User: The target is an SRPBCC family protein from Pediococcus argentinicus.

Target sequence: MQKTLHFSKIINAPIDELFNRVADMKNYHEWLPNSNAFGGTKDIEPYPVQLGTKYLDYGPSGQRPGEVNFFVPNKKIGFNHSMDISQMGLNIKTDIQIDYTFEETNKGVKVSRTLIMTINSPISSYWGLPFVMGAFVKENFRLMGALKKFSEQ

Starting minibinder: MKFENKDGVEFEADEDYNNPFDIFQTVSEREFVEEIKDLDPEKSGKVFELGFKKDLPYLKEFLKESEKIKSKEEKIKLAEKLNKEMFKEVKEEL

In silico complex, binder last:
């Protein structure tokens, strides 16, 4: 089962600054407050971030090893990792691709964040999935709002 | 489905109506996003917890009653009705 989630916002900031802020996962705490889903990123190698950089996201729910699998400066950066959701009787295994694109427009930079989730669990484990998906949407709204706020200050 | 939150962030996702389970799940996801998109983290968390507790009985009722319905459009309307009832109960408990 595959789900695709699209988020976008026009942000009034330089495109190189926006790209570098998203790419510099070591310093996310400068603009992205902690949440129930995100506590930080560690074990970033190689650094600075480039194509093939590996990392470890961590938070209250565990650790998620990942890799930067797209890297086109000021245009596109892609992240891939696995995520297991074992909560409230759910056992959901996912592979997550996160793609950012950055496009100059006459109103500012359009930042697009796309999540492609491949769900590899039996359908009987999906009964609470709408609420998990809603929590993902809320987290992504928080992230995109924070990016705008700190980039336009 | 398409939403915009109070911060002006646009969200878009496809909707899946291929079978009764997917119909109910898609409607539930749509209604939940609408309920929480502009709530603070604490209220969003309470809506999540209460909705999660109430979801399975409503899903079971939907699957049973949808077998009596032939029209896909009418199945979607039933899912909408049941989800509205579920979120009404959630709001009463907030």
């Amino acid at each position: 089962m595959q789900k695709t989630l699209h988020f976008s916002k026009i942000i009034n900031a330089p495109i190189d600054e926006l790209f570098n802020r998203v790419a510099d996962m070591k310093n996310y705490h400068e603009w992205l407050p902690n949440s129930n889903a995100f506590g930080g990123t560690k074990d970033i190698e190689p650094y600075p971030v480039q194509l093939g950089t590996k990392y470890l996201d961590y938070g209250p729910s565990g650790q998620r090893p990942g890799e930067v699998n797209f890297f086109v400066p000021n245009k596109k950066i892609g992240f891939n990792h696995s995520m297991d959701i074992s909560q409230m009787g759910l056992n959901i295994k996912t592979d997550i691709q996160i793609d950012y694109t950055f496009e100059e427009t006459n109103k500012g930079v359009k930042v697009s964040r796309t999540l492609i989730m491949t769900i590899n669990s039996p359908i009987s484990s999906y009964w609470g999935l709408p609420f998990v998906m809603g929590a993902f949407v809320k987290e992504n709204f928080r992230l995109m709002g924070a990016l705008k706020k700190f980039s336009e200050q | 489905m398409k939403f915009e939150n109070k911060d002006g962030v646009e969200f878009e996702a496809d909707e899946d109506y291929n079978n009764p389970f997917d119909i109910f799940q898609t409607v539930s996801e749509r209604e939940f996003v609408e309920e929480i998109k502009d709530l603070d983290p604490e209220k969003s968390g309470k809506v999540f917890e209460l909705g999660f507790k109430k979801d399975l009985p409503y899903l079971k009722e939907f699957l049973k009653e949808s077998e009596k319905i032939k029209s896909k459009e009418e199945k979607i309307k039933l899912a909408e009705k049941l989800n509205k009832e579920m979120f009404k109960e959630v709001k009463e408990e907030l």

Advisor: Every structure and binding effect described here is a computed prediction, not a measurement.

User: The first round mutates the binder's Val9 to His. This strand residue touches the target's Phe7, Phe141 and Met144. What happens?

Advisor: Predicted binding is weaker, so the parent stays. His9 hydrogen bonds to the backbone of target Phe141 and trades Phe7 for Lys9, while binder Gly8 loses its hydrogen bond to Lys9. A polar ring probably fits this greasy patch poorly.

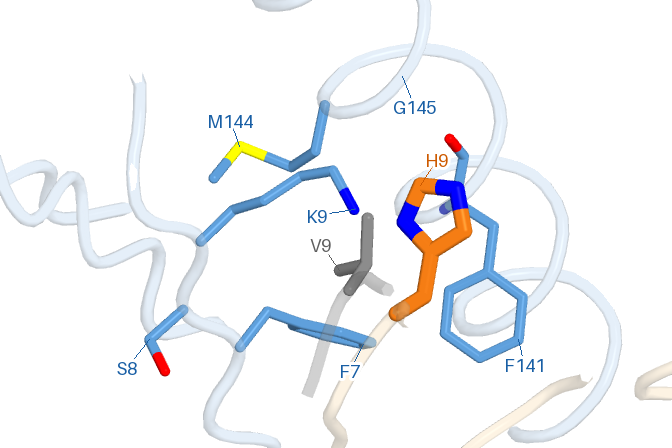
Val9 to His near target Phe7, Lys9, Phe141 and Met144, with the old side chain gray, the new one orange and target residues blue. Here and below, any dashes link polar atoms that lie close in one sampled model; the text counts only contacts that most of the models share.

User: What about Asp55 to Gln, in the binder's second helix against target Phe131?

Advisor: Predicted binding is essentially unchanged, and the mutation is dropped. Gln55 adds a backbone hydrogen bond and contact with target Trp127, but binder Leu59 loses that tryptophan, so the effects may cancel.

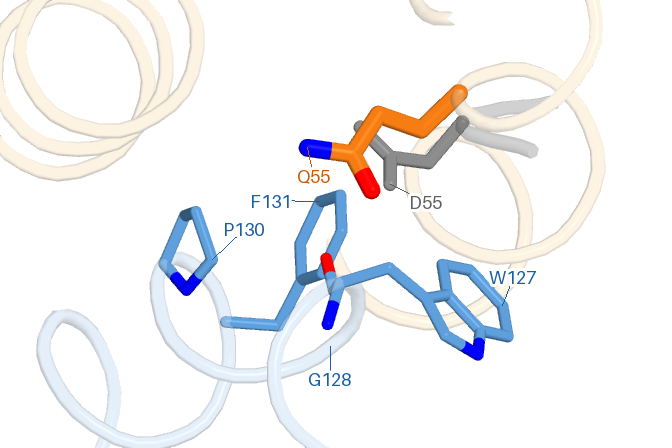
Asp55 to Gln beside target Trp127 and Phe131.

User: In the same helix, Phe52 touches the target's Met88, Leu90, Trp127 and Gly128. How does Phe52 to Met fare?

Advisor: The modelled interaction gets stronger, and this becomes the parent. Met52 keeps all four partners and also reaches target Phe131. A flexible hydrophobic chain may settle among them more easily than a rigid ring.

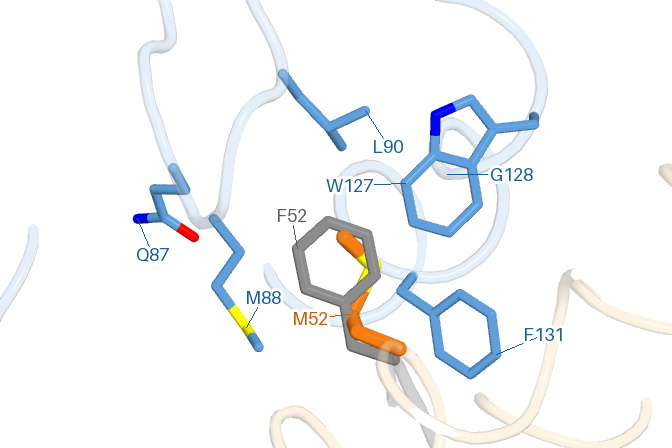
Phe52 to Met among target Met88, Leu90, Trp127 and Phe131.

User: Next is Glu12 to Asn. Its backbone pairs with that of target His6.

Advisor: Predicted affinity holds steady, so Glu12 stays. Asn12 preserves the pairing and also leans against His6. A bond between backbones probably asks little of the side chain.

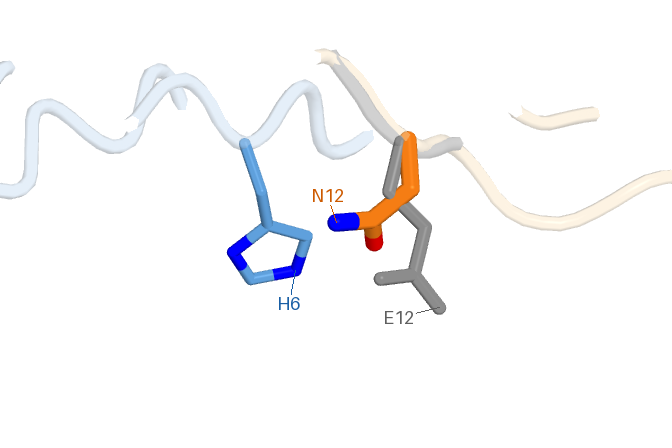
Glu12 to Asn opposite target His6.

User: And Phe48 to Met, where the binder's second helix meets target Met88, Phe131 and Ala135?

Advisor: Predicted binding is about the same, and Phe48 is retained. Met48 holds target Phe131 and Ala135 and exchanges Met88 for Gln87 and Val132. Either hydrophobic side chain seems able to cover this surface.

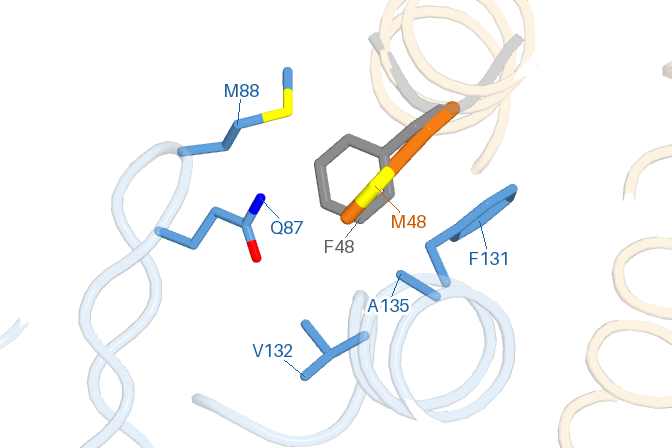
Phe48 to Met near target Gln87, Met88, Phe131, Val132 and Ala135.

User: What does Val9 to Phe do? The valine still rests on target Phe7, Phe141 and Met144.

Advisor: Predicted affinity falls sharply, so the valine stays. Phe9 leaves target Phe7 and reaches Lys9, Gly145 and Lys148, while binder Lys37 loses Lys138 and Phe141. As with histidine, binder Asp14 gains bonds to target Thr4, suggesting that a ring here shifts how the binder sits.

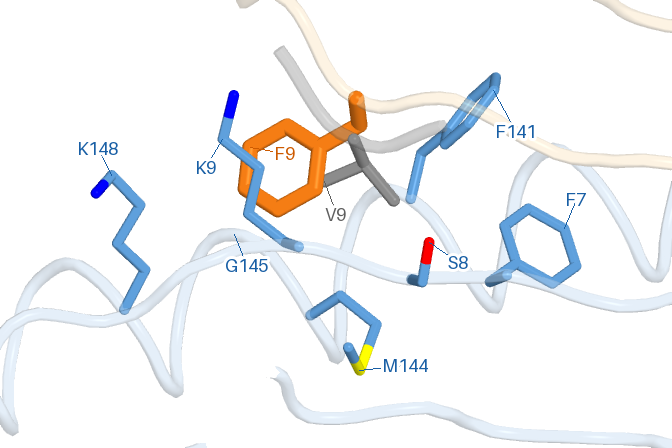
Val9 to Phe near target Phe7, Phe141, Met144 and Lys148.

User: In the binder's first helix, Ser28 touches target Pro130. What comes of Ser28 to Thr?

Advisor: This design is predicted to bind more tightly and becomes the parent. Thr28 touches both Pro130 and Phe131 of the target. Its extra methyl group probably fills a little space against these nonpolar rings.

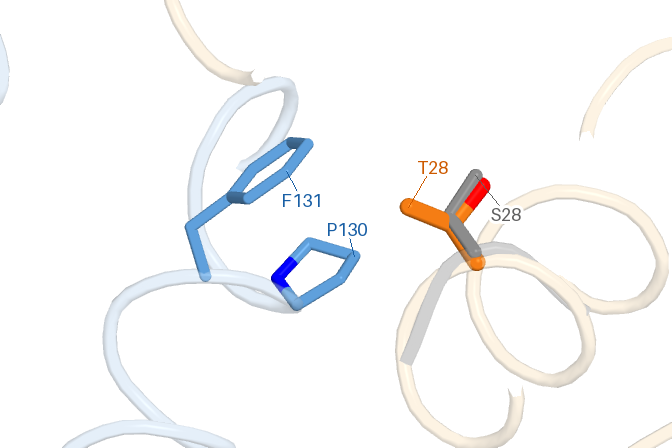
Ser28 to Thr beside target Pro130 and Phe131.

User: Now come Asn5 to Phe, Glu12 to Gln and Phe32 to Tyr together. The old residues meet, respectively, target Phe141, the His6 backbone, and Phe131 with Gly134.

Advisor: Predicted binding is much weaker, and none is kept. Each new residue retains its partners, but binder Gly8, Val9 and Lys37 lose contacts with target Lys9, Met144 and Phe141, respectively. The region around the strands may be disturbed, though this round cannot say by which mutation.

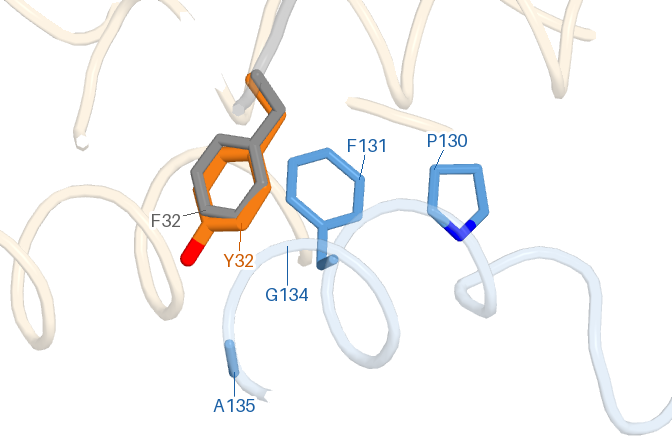
Phe32 to Tyr near target Phe131 and Gly134.

User: What about Phe32 to Leu, Gly51 to Phe and Met52 to Ile? Phe32 touches target Phe131 and Gly134, Gly51 only grazes Phe131, and Met52 meets Met88, Leu90, Trp127, Gly128 and Phe131.

Advisor: Predicted affinity rises, and all three enter the parent. Phe51 covers target Pro130 and Phe131, Leu32 keeps only Gly134, and Ile52 holds everything but Gly128. The smaller residue at 32 may make room for the ring at 51, but no mutation can be credited alone.

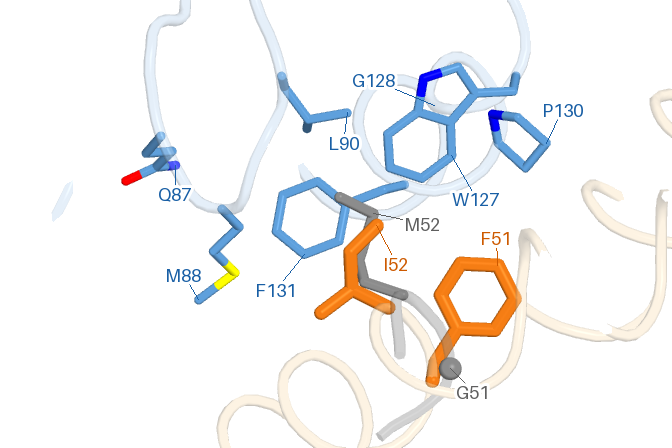
Met52 to Ile and Gly51 to Phe near target Met88, Leu90, Trp127, Pro130 and Phe131.

User: Ile36, in the binder's first helix, lies against target Lys138 and hydrogen bonds to it through its backbone. What follows from Ile36 to Lys?

Advisor: The modelled interaction gets far weaker, so Ile36 stays. Lys36 loses both links and touches only target Gly134. Placing a positive charge near Lys138 may contribute, as may losing a compact hydrophobic side chain.

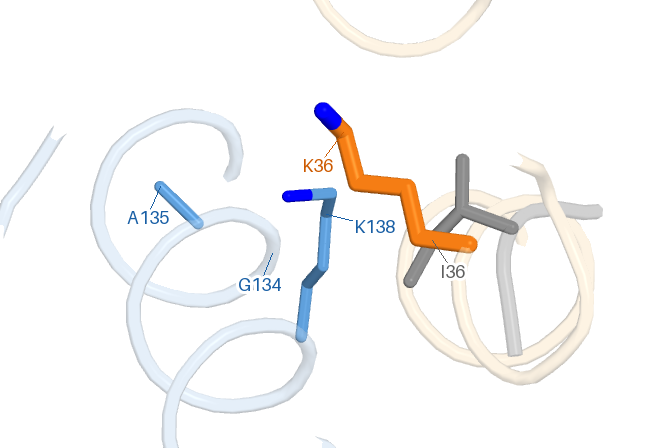
Ile36 to Lys near target Gly134 and Lys138.

User: And Ile36 to Phe, starting from the same contacts with target Lys138?

Advisor: Predicted binding is greatly reduced, and the parent stands. Phe36 also leaves target Lys138, settling on Gly134 and Ala135. Since an uncharged residue fares badly too, shape probably matters: both replacements displace binder Leu32 from Gly134.

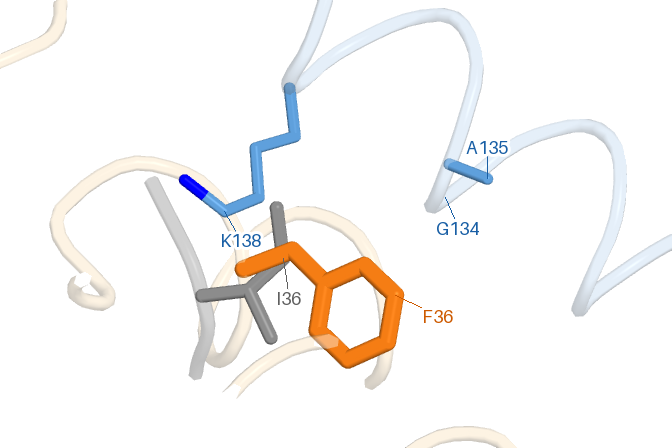
Ile36 to Phe near target Gly134, Ala135 and Lys138.

User: This round combines Glu10 to Met, Leu39 to Ile and Glu49 to Arg. Glu10 pairs with the backbone of target Ser8, the loop residue Leu39 bonds to Lys138 through its backbone, and Glu49 touches Met88.

Advisor: There is no clear change in predicted binding, and the set is dropped. Met10 and Arg49 keep their partners, while Ile39 has no stable contact. Binder Ile36 also loses its hydrogen bond to target Lys138, so that bond alone probably doesn't explain the preference for isoleucine there.

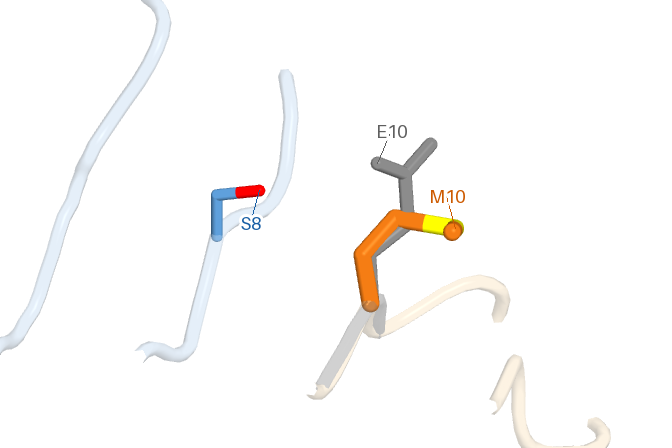
Glu10 to Met opposite target Ser8.

User: Binder Phe48 now touches target Phe131, Gly134 and Ala135. How about Phe48 to Glu?

Advisor: The design is predicted to bind more weakly, so Phe48 remains. Glu48 forms a salt bridge with target Lys138 but loses Ala135, and the backbones of binder Ile36 and Leu39 release Lys138. Given that methionine is tolerated, the salt bridge probably cannot repay the lost hydrophobic cover.

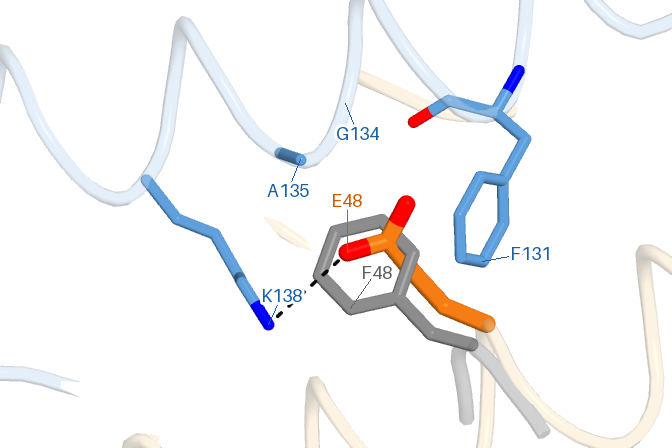
Phe48 to Glu near target Phe131, Gly134, Ala135 and Lys138.

User: What does Glu10 to Lys do to the backbone pairing with target Ser8?

Advisor: Predicted affinity stays level, and Glu10 is kept. Lys10 pairs in the same way, though binder Gly8 loses its bond to target Lys9. Tolerance of a charge reversal suggests that this position works mainly through its backbone.

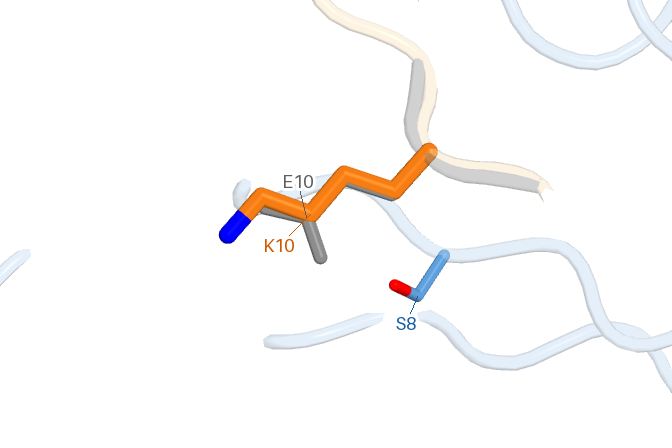
Glu10 to Lys opposite target Ser8.

User: Next are Glu29 to Asp, Leu39 to Met and Phe51 to Tyr. Glu29 forms a salt bridge with target Lys3 and touches Pro130 and Met133, Leu39 bonds to Lys138, and Phe51 covers Pro130 and Phe131.

Advisor: The modelled interaction gets weaker, so none carries forward. All three keep their partners, while binder Ile52 loses target Phe131 and Leu32 slides from Gly134 to Pro130. The packing may be less snug, but the contacts don't identify a cause.

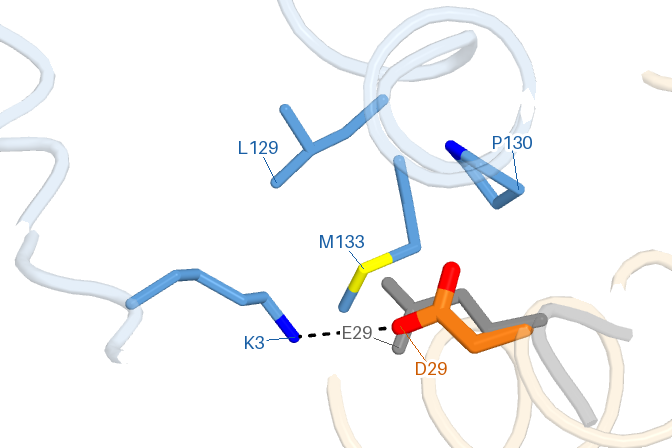
Glu29 to Asp near target Lys3, Pro130 and Met133.

User: What about Asn5 to Phe alone? The asparagine, on the binder's first strand, touches target Phe141.

Advisor: Predicted binding is far weaker, and Asn5 stays. The model cannot place this binder reliably, so there are no trustworthy new contacts to explain why. This mutation could account for the loss in the earlier trio that includes it, perhaps because the ring crowds the strands.

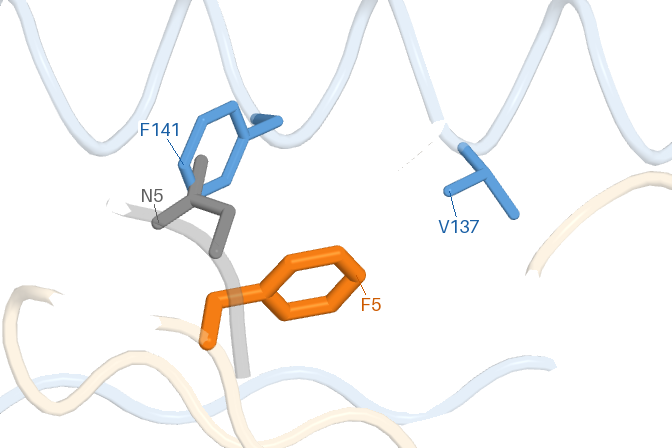
Asn5 to Phe near target Val137 and Phe141.

User: How do Val9 to Ile, Phe21 to Thr and Ile36 to Val fare together? Val9 touches target Phe141 and Met144, Phe21 in the first helix touches Tyr126, and Ile36 holds Lys138.

Advisor: Predicted affinity falls, and the parent is unchanged. Ile9 adds target Lys9 and Gly145, Val36 keeps Lys138, and Thr21 makes no lasting contact. Losing the aromatic contact with Tyr126 or enlarging position 9 could be responsible, but the mutations aren't separated.

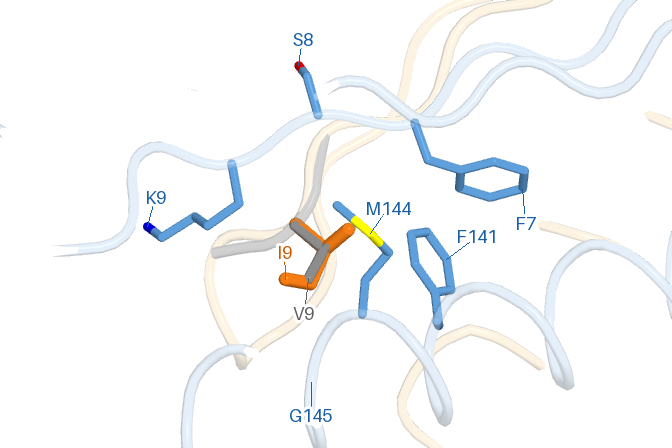
Val9 to Ile near target Lys9, Phe141, Met144 and Gly145.

User: And Leu39 to Arg, in the binder loop whose backbone bonds to target Lys138?

Advisor: Predicted binding is about unchanged, so Leu39 stays. Arg39 forms no persistent contact with the target, suggesting again that this loop's hydrogen bond is dispensable.

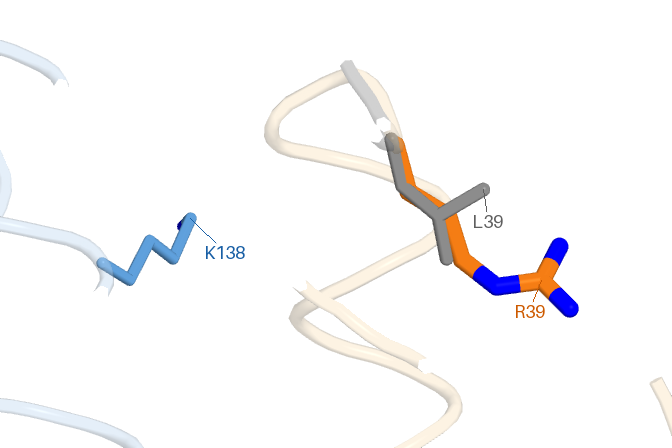
Leu39 to Arg near target Lys138.

User: Which design comes out best overall?

Advisor: The parent carrying Ser28 to Thr, Phe32 to Leu, Gly51 to Phe and Phe52 to Ile, the last by way of methionine. It is predicted to bind far more tightly than the start, with a confidently modelled interface.

Final sequence: MKFENKDGVEFEADEDYNNPFDIFQTVTERELVEEIKDLDPEKSGKVFELFIKKDLPYLKEFLKESEKIKSKEEKIKLAEKLNKEMFKEVKEEL

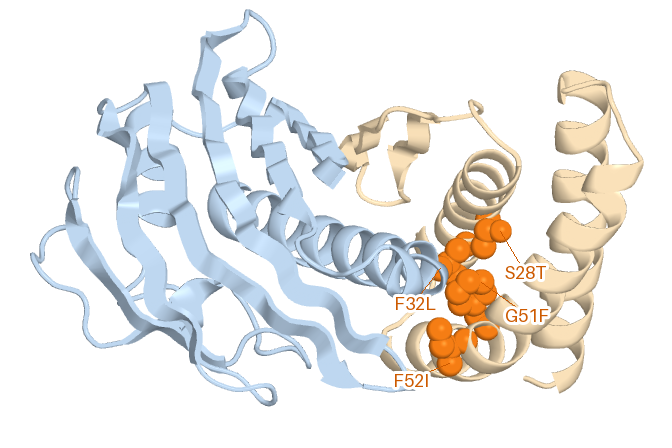
The whole final complex, with the target pale blue, the binder pale orange and side chains that differ from the start as orange spheres.

User: What does this target want from a binder?

Advisor: The predictions favor close hydrophobic packing around the target's Trp127, Pro130 and Phe131 and nearby Met88 and Leu90. On the binder, that means threonine at 28, phenylalanine or methionine at 48, and an aliphatic residue at 52, with Leu32, Phe51 and Ile52 supported as a set.

They also favor a strand paired with target His6 and Ser8. Binder positions 10 and 12 tolerate the side chains tried, as does loop position 39. Near target Phe141, the small Asn5 and Val9 are preferred, and against Lys138, a compact branched residue like Ile36. Binder Phe11, against target Leu5, Phe7, Val137 and Phe141, and the salt bridge from Glu29 to target Lys3 persist in the final model, though their individual worth is untested.

The predictions argue against rings at binder positions 5 and 9, lysine or phenylalanine at 36, and a negative charge at 48. A new hydrogen bond or salt bridge seems to offer little when it disturbs the surrounding fit.